The target was a DUF1491 family protein from Cohaesibacter.

Target sequence: MRLTSDLWVSAYLRRRNSAGKPSVLVRRGAKEAGAIFVRVDRLDGTHDLYEPASQLSYSEDNSRQGDRLFRRCLEAVSTFDIMDRLEKEAKFDSDFWVVETECADAGHDLMLADD

Starting binder sequence: PISVEEAKRQMADRIEKLARALLNDKEADLIMKYVKFRIDMIDSARDDDDARQALRAGEKDARSMIAELKRAQ

Predicted structure:
Amino acid sequence: MRLTSDLWVSAYLRRRNSAGKPSVLVRRGAKEAGAIFVRVDRLDGTHDLYEPASQLSYSEDNSRQGDRLFRRCLEAVSTFDIMDRLEKEAKFDSDFWVVETECADAGHDLMLADD
Amino acid sequence: PISVEEAKRQMADRIEKLARALLNDKEADLIMKYVKFRIDMIDSARDDDDARQALRAGEKDARSMIAELKRAQ
């Protein structure tokens, strides 16, 4: 079954930091089902932002496997663009998580929804 | 060690002094908007060590943003 948000975040941070990719919890959200946003530092002065994928993106198999799917909503943007997007989210949802990690040539360890 | 609340104030003061010294006021205001945003995200009840780690990452981020804006002058 799907991990709660706090356990997913804890496991993700442990995995990233153990792989030598500095990662931090920036914002704590709702323990069980808070939406998880991941900021990825591309190490070139730009960043990506990943948000939870729409529930419509899930197949029956993904739902049964308990996968958490993400989509990249911002690509190669500034920290100011990240801030603007998260401020928008905060107007309607006060319970989301924010996690930061790095990814130059290595993967970000996020499972992505099909486009 | 200083409290998390005092660490927040000291970090904001360091970044504001740097931003005001290197950037015009509009750019410095934007940096300080980010600092406030970062501090607000950390203000959830949470472990002090986690909060300090997130604060240090935010300061590094703010310094990088100042350097980027300075280069664009």

All structures and binding outcomes described here were computed, with no affinity measurements behind them.

The first design introduced A54I into helix 3 of the starting binder, where alanine had only grazed target L25 and V26. The mutation was predicted to diminish binding sharply, and the starting sequence remained the incumbent, the best design so far. Isoleucine packed against target V26, but the binder shifted, and its R38 lost both its contact with V26 and its salt bridge to target E100. The larger side chain probably could not fit without displacing its neighbours.

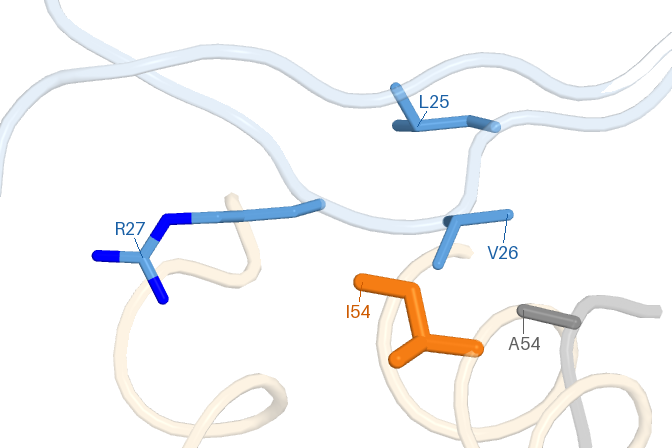
Binder mutation A54I beside target L25, V26 and R27, with the old side chain in gray, the new one in orange and target residues in blue. In every panel, a dashed line is a polar contact in that particular model; the description keeps to bonds found in a majority of the models.

In helix 2 of the binder, Y34Q replaced a tyrosine that rested on target T79 and M83. This design was less likely to bind, by the model, and was set aside. Glutamine made only glancing contact with target M83, D84 and E87, which suggested that a polar amide was a poor substitute for nonpolar surface against the target methionine.

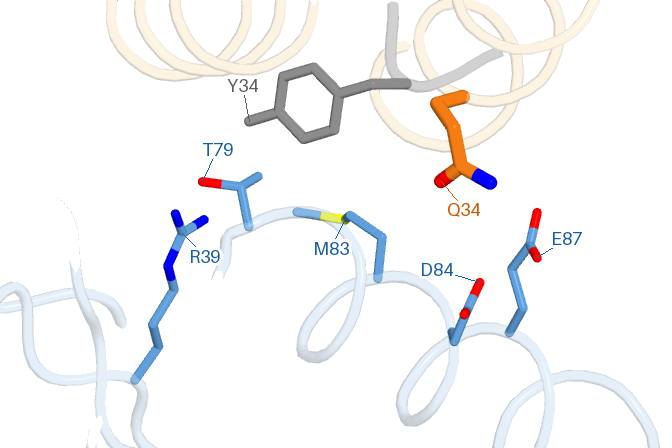
Binder mutation Y34Q, shown with target R39, T79, M83, D84 and E87.

Y34V exchanged the same tyrosine, with its contacts to target T79 and M83, for a small branched residue. The mutation was expected to enhance affinity, and this design became the incumbent. Valine packed against target F80 and M83. Elsewhere, binder D61 gained a hydrogen bond to target T79, while binder K33 lost its salt bridge to E87. A compact hydrophobic group apparently suited this patch and may have let the helices settle more favorably.

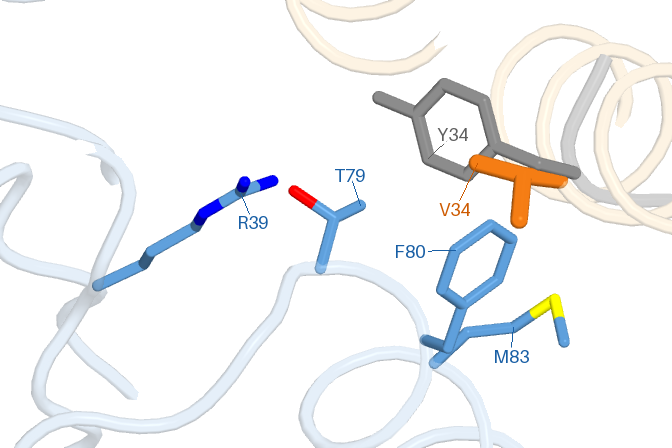
Binder mutation Y34V among target R39, T79, F80 and M83.

With V34 carried forward, I31L altered a helix 2 isoleucine that lay at the edge of target F80. The change was expected to hurt binding. Leucine touched F80 just as lightly, and although binder L69 gained contact with that ring, binder M41 lost contact with target V98. The local contacts offered no clear explanation.

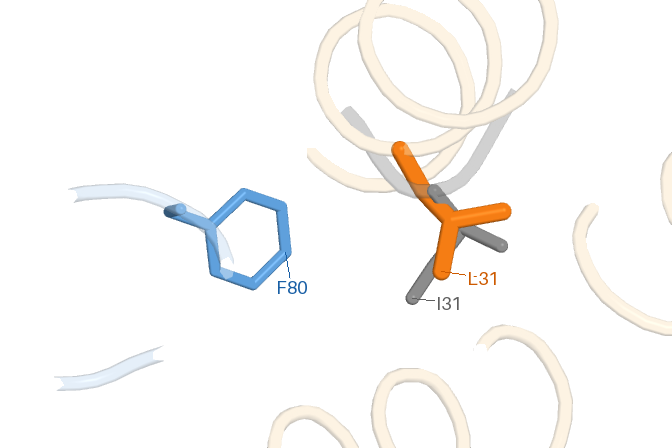
Binder mutation I31L next to target F80.

The next design carried M41I, at a helix 2 methionine that reached V26, R27 and V98 on the target's strands. Predicted binding was greatly diminished relative to the incumbent. Isoleucine retained only V26, and binder A57 came away from target V24. Both side chains are hydrophobic, so the difference probably lay in shape: methionine is long and flexible, whereas isoleucine is shorter and branches next to the backbone.

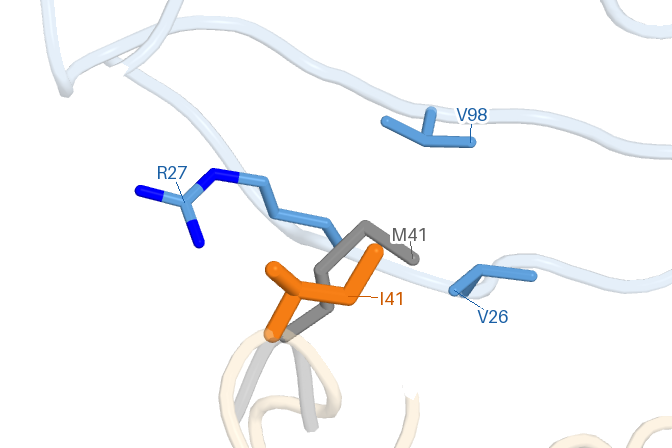
Binder mutation M41I facing target V26, R27 and V98.

K33D reversed the charge of a helix 2 lysine that lay against target M83. It was expected to reduce affinity and was not kept. Aspartate found no lasting partner, and binder R46, in the loop, lost its hydrogen bonds to the backbone of target L25 and V26. The hydrocarbon stem of lysine likely supplied packing that aspartate could not, and a negative charge may also have been unwelcome near target E87.

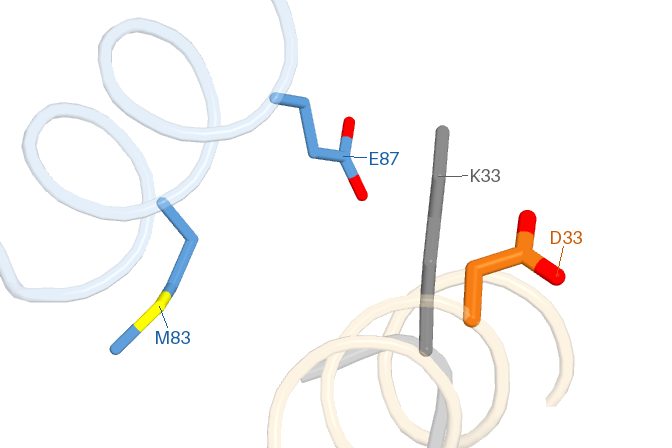
Binder mutation K33D, shown with target M83 and E87.

One helical turn along, F37L replaced a phenylalanine that covered target M83, L86 and E87. By the model, the resulting design was much less likely to bind. Leucine held only E87. Binder R38 and M41 picked up target M83 and L86, respectively, but gave up their contacts with V26 and V98. The broad aromatic ring seemed to fill a space on the target helix that neighbouring residues could cover only at a cost.

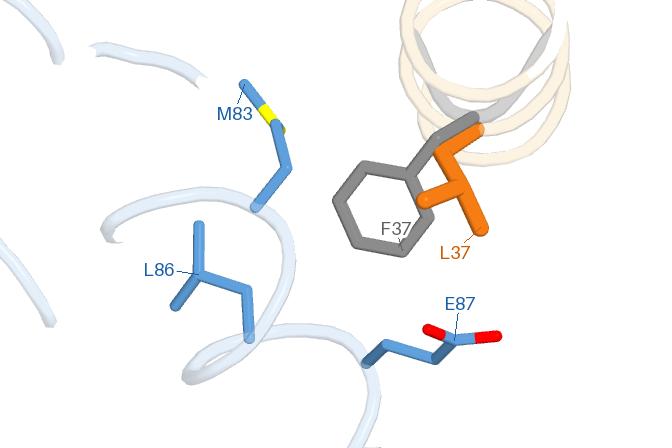
Binder mutation F37L opposite target M83, L86 and E87.

M41T placed a small polar residue where the binder's methionine spanned target V26, R27 and V98. This mutation was predicted to diminish binding, though less severely than M41I. Threonine kept V26 and R27 but fell short of V98, and binder Q53 and A57 both lost contact with target V24. Insufficient reach was again a plausible cause, and the comparison with isoleucine suggested that hydrophobicity alone did not govern this position.

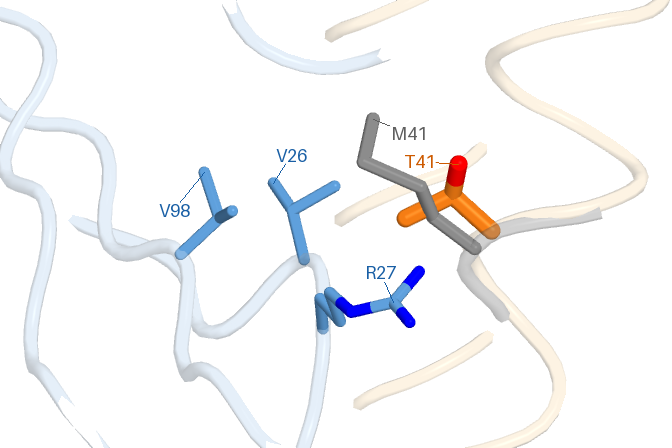
Binder mutation M41T alongside target V26, R27 and V98.

F37R put a positive charge in place of the binder ring that sat on target M83, L86 and E87. A large reduction in affinity was expected. The binder adopted a different pose, in which arginine formed salt bridges with target D41, E100 and E102, packed against L43 and hydrogen bonded to the backbone of P22. These interactions belonged to another binding arrangement and apparently did not compensate for the original aromatic packing.

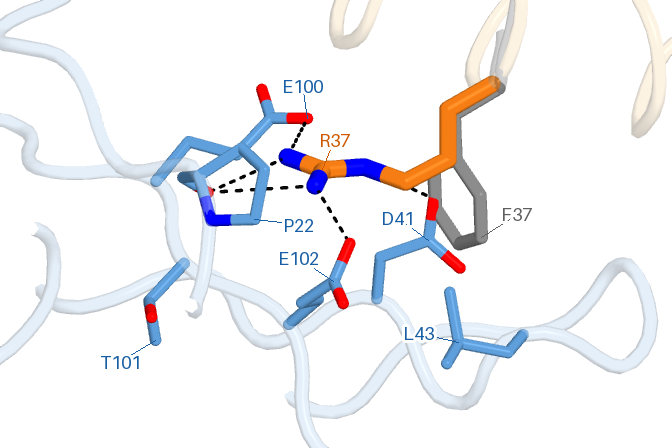
Binder mutation F37R, with the old binder laid onto the new pose, near target P22, D41, L43, E100, T101 and E102.

F37E introduced the opposite charge at that site, again removing the phenylalanine from target M83, L86 and E87. It was expected to hurt binding badly. The pose changed here too, and glutamate made no stable contact with the target. Burying a carboxylate against hydrophobic residues and beside target E87 would probably be costly. Together, the three substitutions pointed to binder F37 as an anchor.

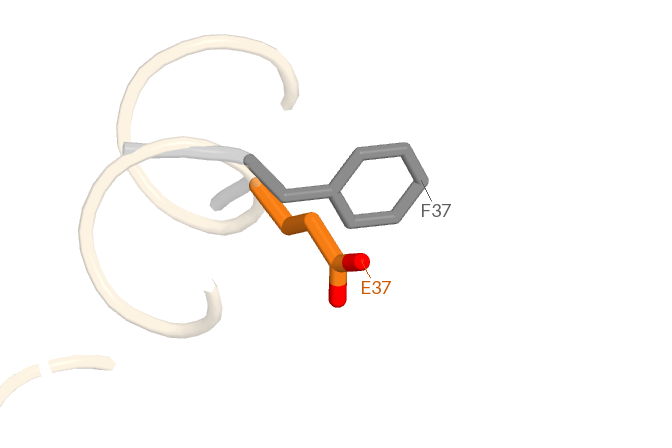
Binder mutation F37E, with the old binder laid onto the new pose and no target residue close enough to be drawn.

On helix 3, Q53Y replaced a binder glutamine that leaned on target V24. The model rated this design far less likely to bind than the incumbent. Tyrosine still packed against V24, while binder A57 no longer did. The bulky ring may have held the helix away from the strand, although so small a change in contacts did not fully account for the size of the effect.

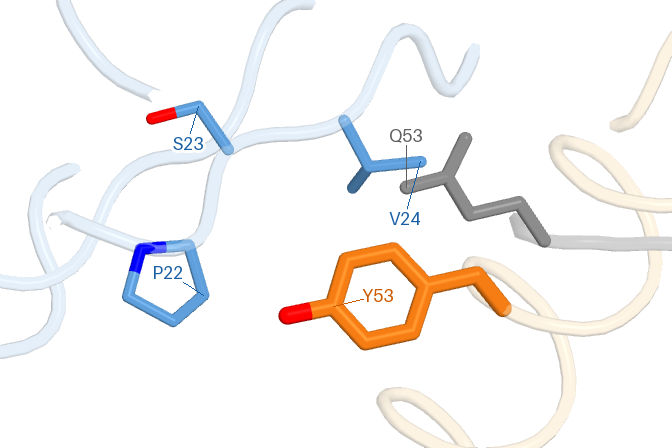
Binder mutation Q53Y beside target P22, S23 and V24.

I42V trimmed a helix 2 isoleucine that only brushed target V26. Affinity was expected to be reduced, so the incumbent stood. Valine remained marginal to the interface, but contacts changed around it. Binder R46 moved against target R28 and lost its hydrogen bonds to the backbone of L25 and V26, while binder A54 replaced R38 in packing on target V26. The lost interactions may have outweighed the new ones.

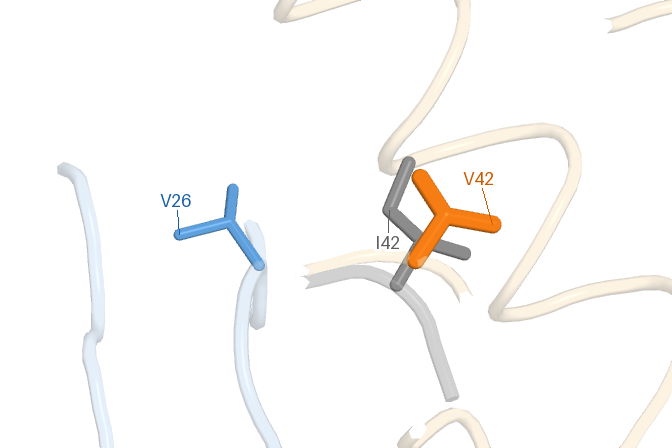
Binder mutation I42V near target V26.

I42A cut the same isoleucine, at the fringe of target V26, back to a methyl group. This mutation was predicted to boost binding, and the design carrying both Y34V and I42A became the incumbent. Alanine itself scarcely touched V26. However, binder S44 and R46 now packed against target R28, and S44 hydrogen bonded to its backbone. In exchange, binder K33 and R38 lost their packing on target M83 and V26, and R46 lost its hydrogen bond to L25. The benefit was probably indirect, arising from a closer fit to the target loop. Given the valine result, it did not reflect a simple preference for smaller residues.

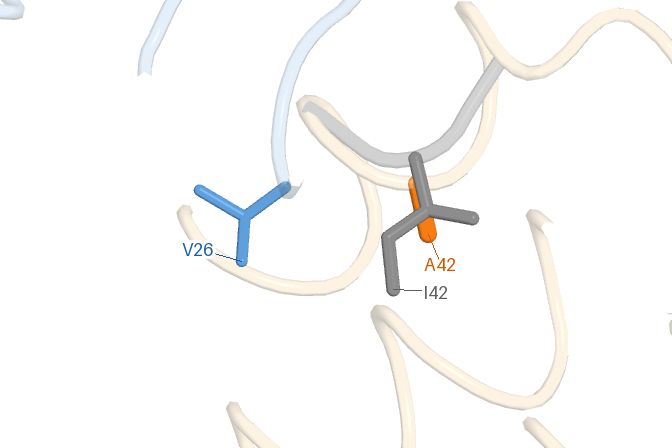
Binder mutation I42A, shown with target V26.

On this new background, M41E substituted an acid for the methionine lying across target V26, R27 and V98. The design was far less likely to bind, according to the model. Glutamate kept contact with V26 and formed a salt bridge with target R39, but no longer packed on R27 or V98. Binder V34, S44 and A54 also lost packing contacts. The new ion pair probably could not repay the cost of removing water from a charged group and giving up methionine's nonpolar reach.

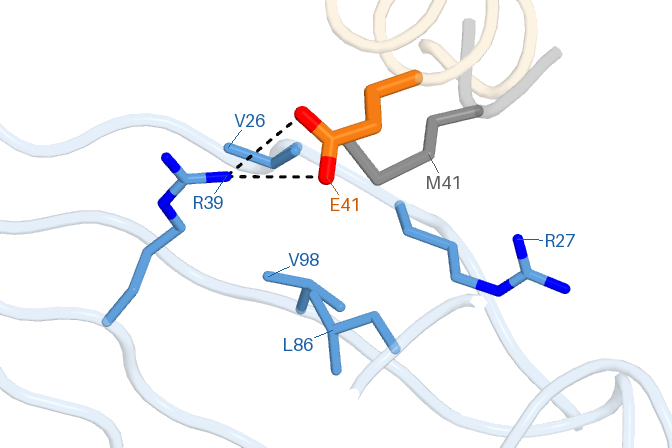
Binder mutation M41E among target V26, R27, R39, L86 and V98.

A54S added a hydroxyl to the helix 3 alanine, which in the incumbent packed against target V26. The addition was expected to hurt binding. Serine preserved that packing and made a hydrogen bond to the V26 backbone, while binder V34 lost contact with target M83. A hydrogen bond at an interface often merely replaces one to water, and serine favors helices less than alanine does. Taken with A54I, the result suggested a preference for a residue both small and nonpolar.

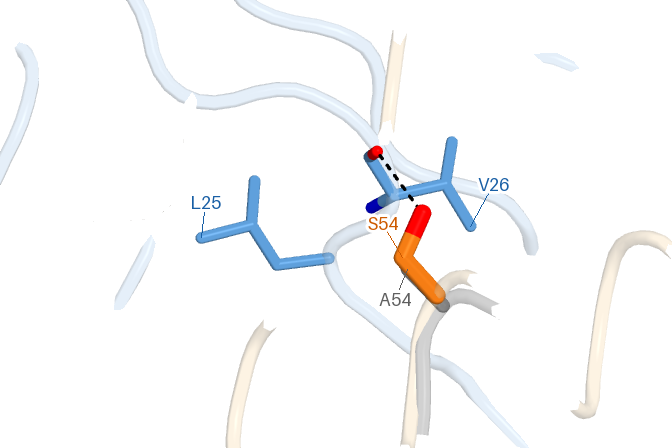
Binder mutation A54S next to target L25 and V26.

D61Y replaced a helix 3 aspartate that formed a salt bridge with target R39 and both packed against and hydrogen bonded to T79, while lying near the like charge of E100. Binding was predicted to diminish steeply. No reliable pose emerged, so contacts could not be assigned to tyrosine. Loss of the polar pairing, added bulk or both could have been responsible.

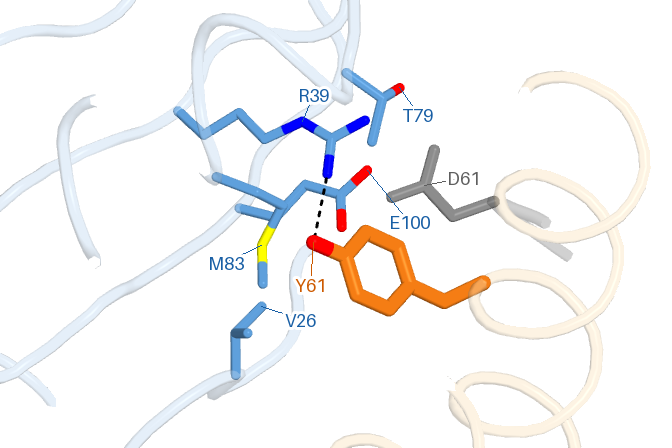
Binder mutation D61Y, shown with target V26, R39, T79, M83 and E100.

D61P put proline in place of the same aspartate, the binder's link to target R39 and T79. It was expected to reduce affinity greatly, and the model again could not place the binder with confidence. Proline lacks a backbone amide hydrogen and may have distorted helix 3. Because two very different replacements fared alike, the loss of aspartate's own interactions was a likely shared cause.

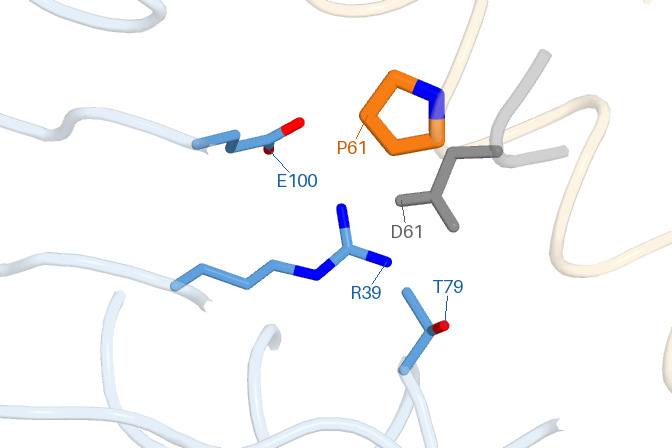
Binder mutation D61P near target R39, T79 and E100.

The best design overall combined Y34V and I42A and was, by the model, far more likely to bind than the starting binder, with a confidently predicted interface.

Final binder sequence: PISVEEAKRQMADRIEKLARALLNDKEADLIMKVVKFRIDMADSARDDDDARQALRAGEKDARSMIAELKRAQ

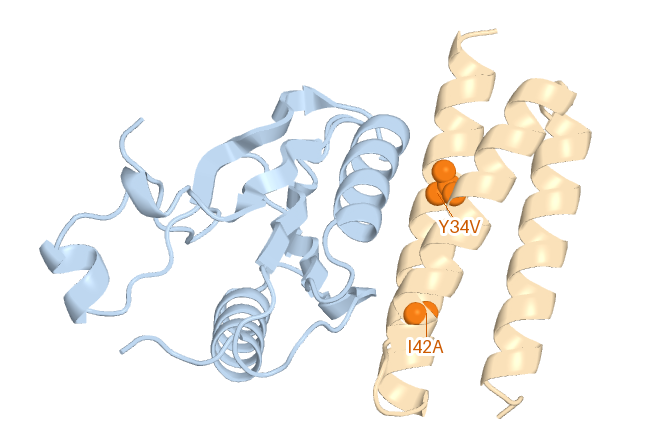
The whole final complex, with the target in pale blue, the binder in pale orange and the side chains that differ from the start as orange spheres.

The predictions favored a binder that covered the target helix at T79, F80, M83 and L86 with well-fitted hydrophobic side chains: a compact valine at binder position 34 and an aromatic phenylalanine at 37, supported by L30, M65 and L69. Against the target's strands, they favored a long, flexible methionine at binder position 41, reaching V26, R27 and V98, and alanine at 54. Alanine was also preferred at binder position 42, where it accompanied contacts from S44 and R46 to target R28. Among polar residues, binder D61 appeared important as the partner of target R39 and T79. Binder R38, D50 and K60 formed further modelled salt bridges with target E100, R28 and E102, respectively, although these positions were not varied.

The predictions disfavored charge at binder positions 37 and 41, a smaller residue at 37, branching near the backbone at 41, added bulk at 53 or 54, and tyrosine or proline at 61. They also weighed against aspartate at 33 and the seemingly mild I31L, I42V and A54S. A new salt bridge or hydrogen bond was not sufficient when the packing of V34, F37 or M41 was lost along the way.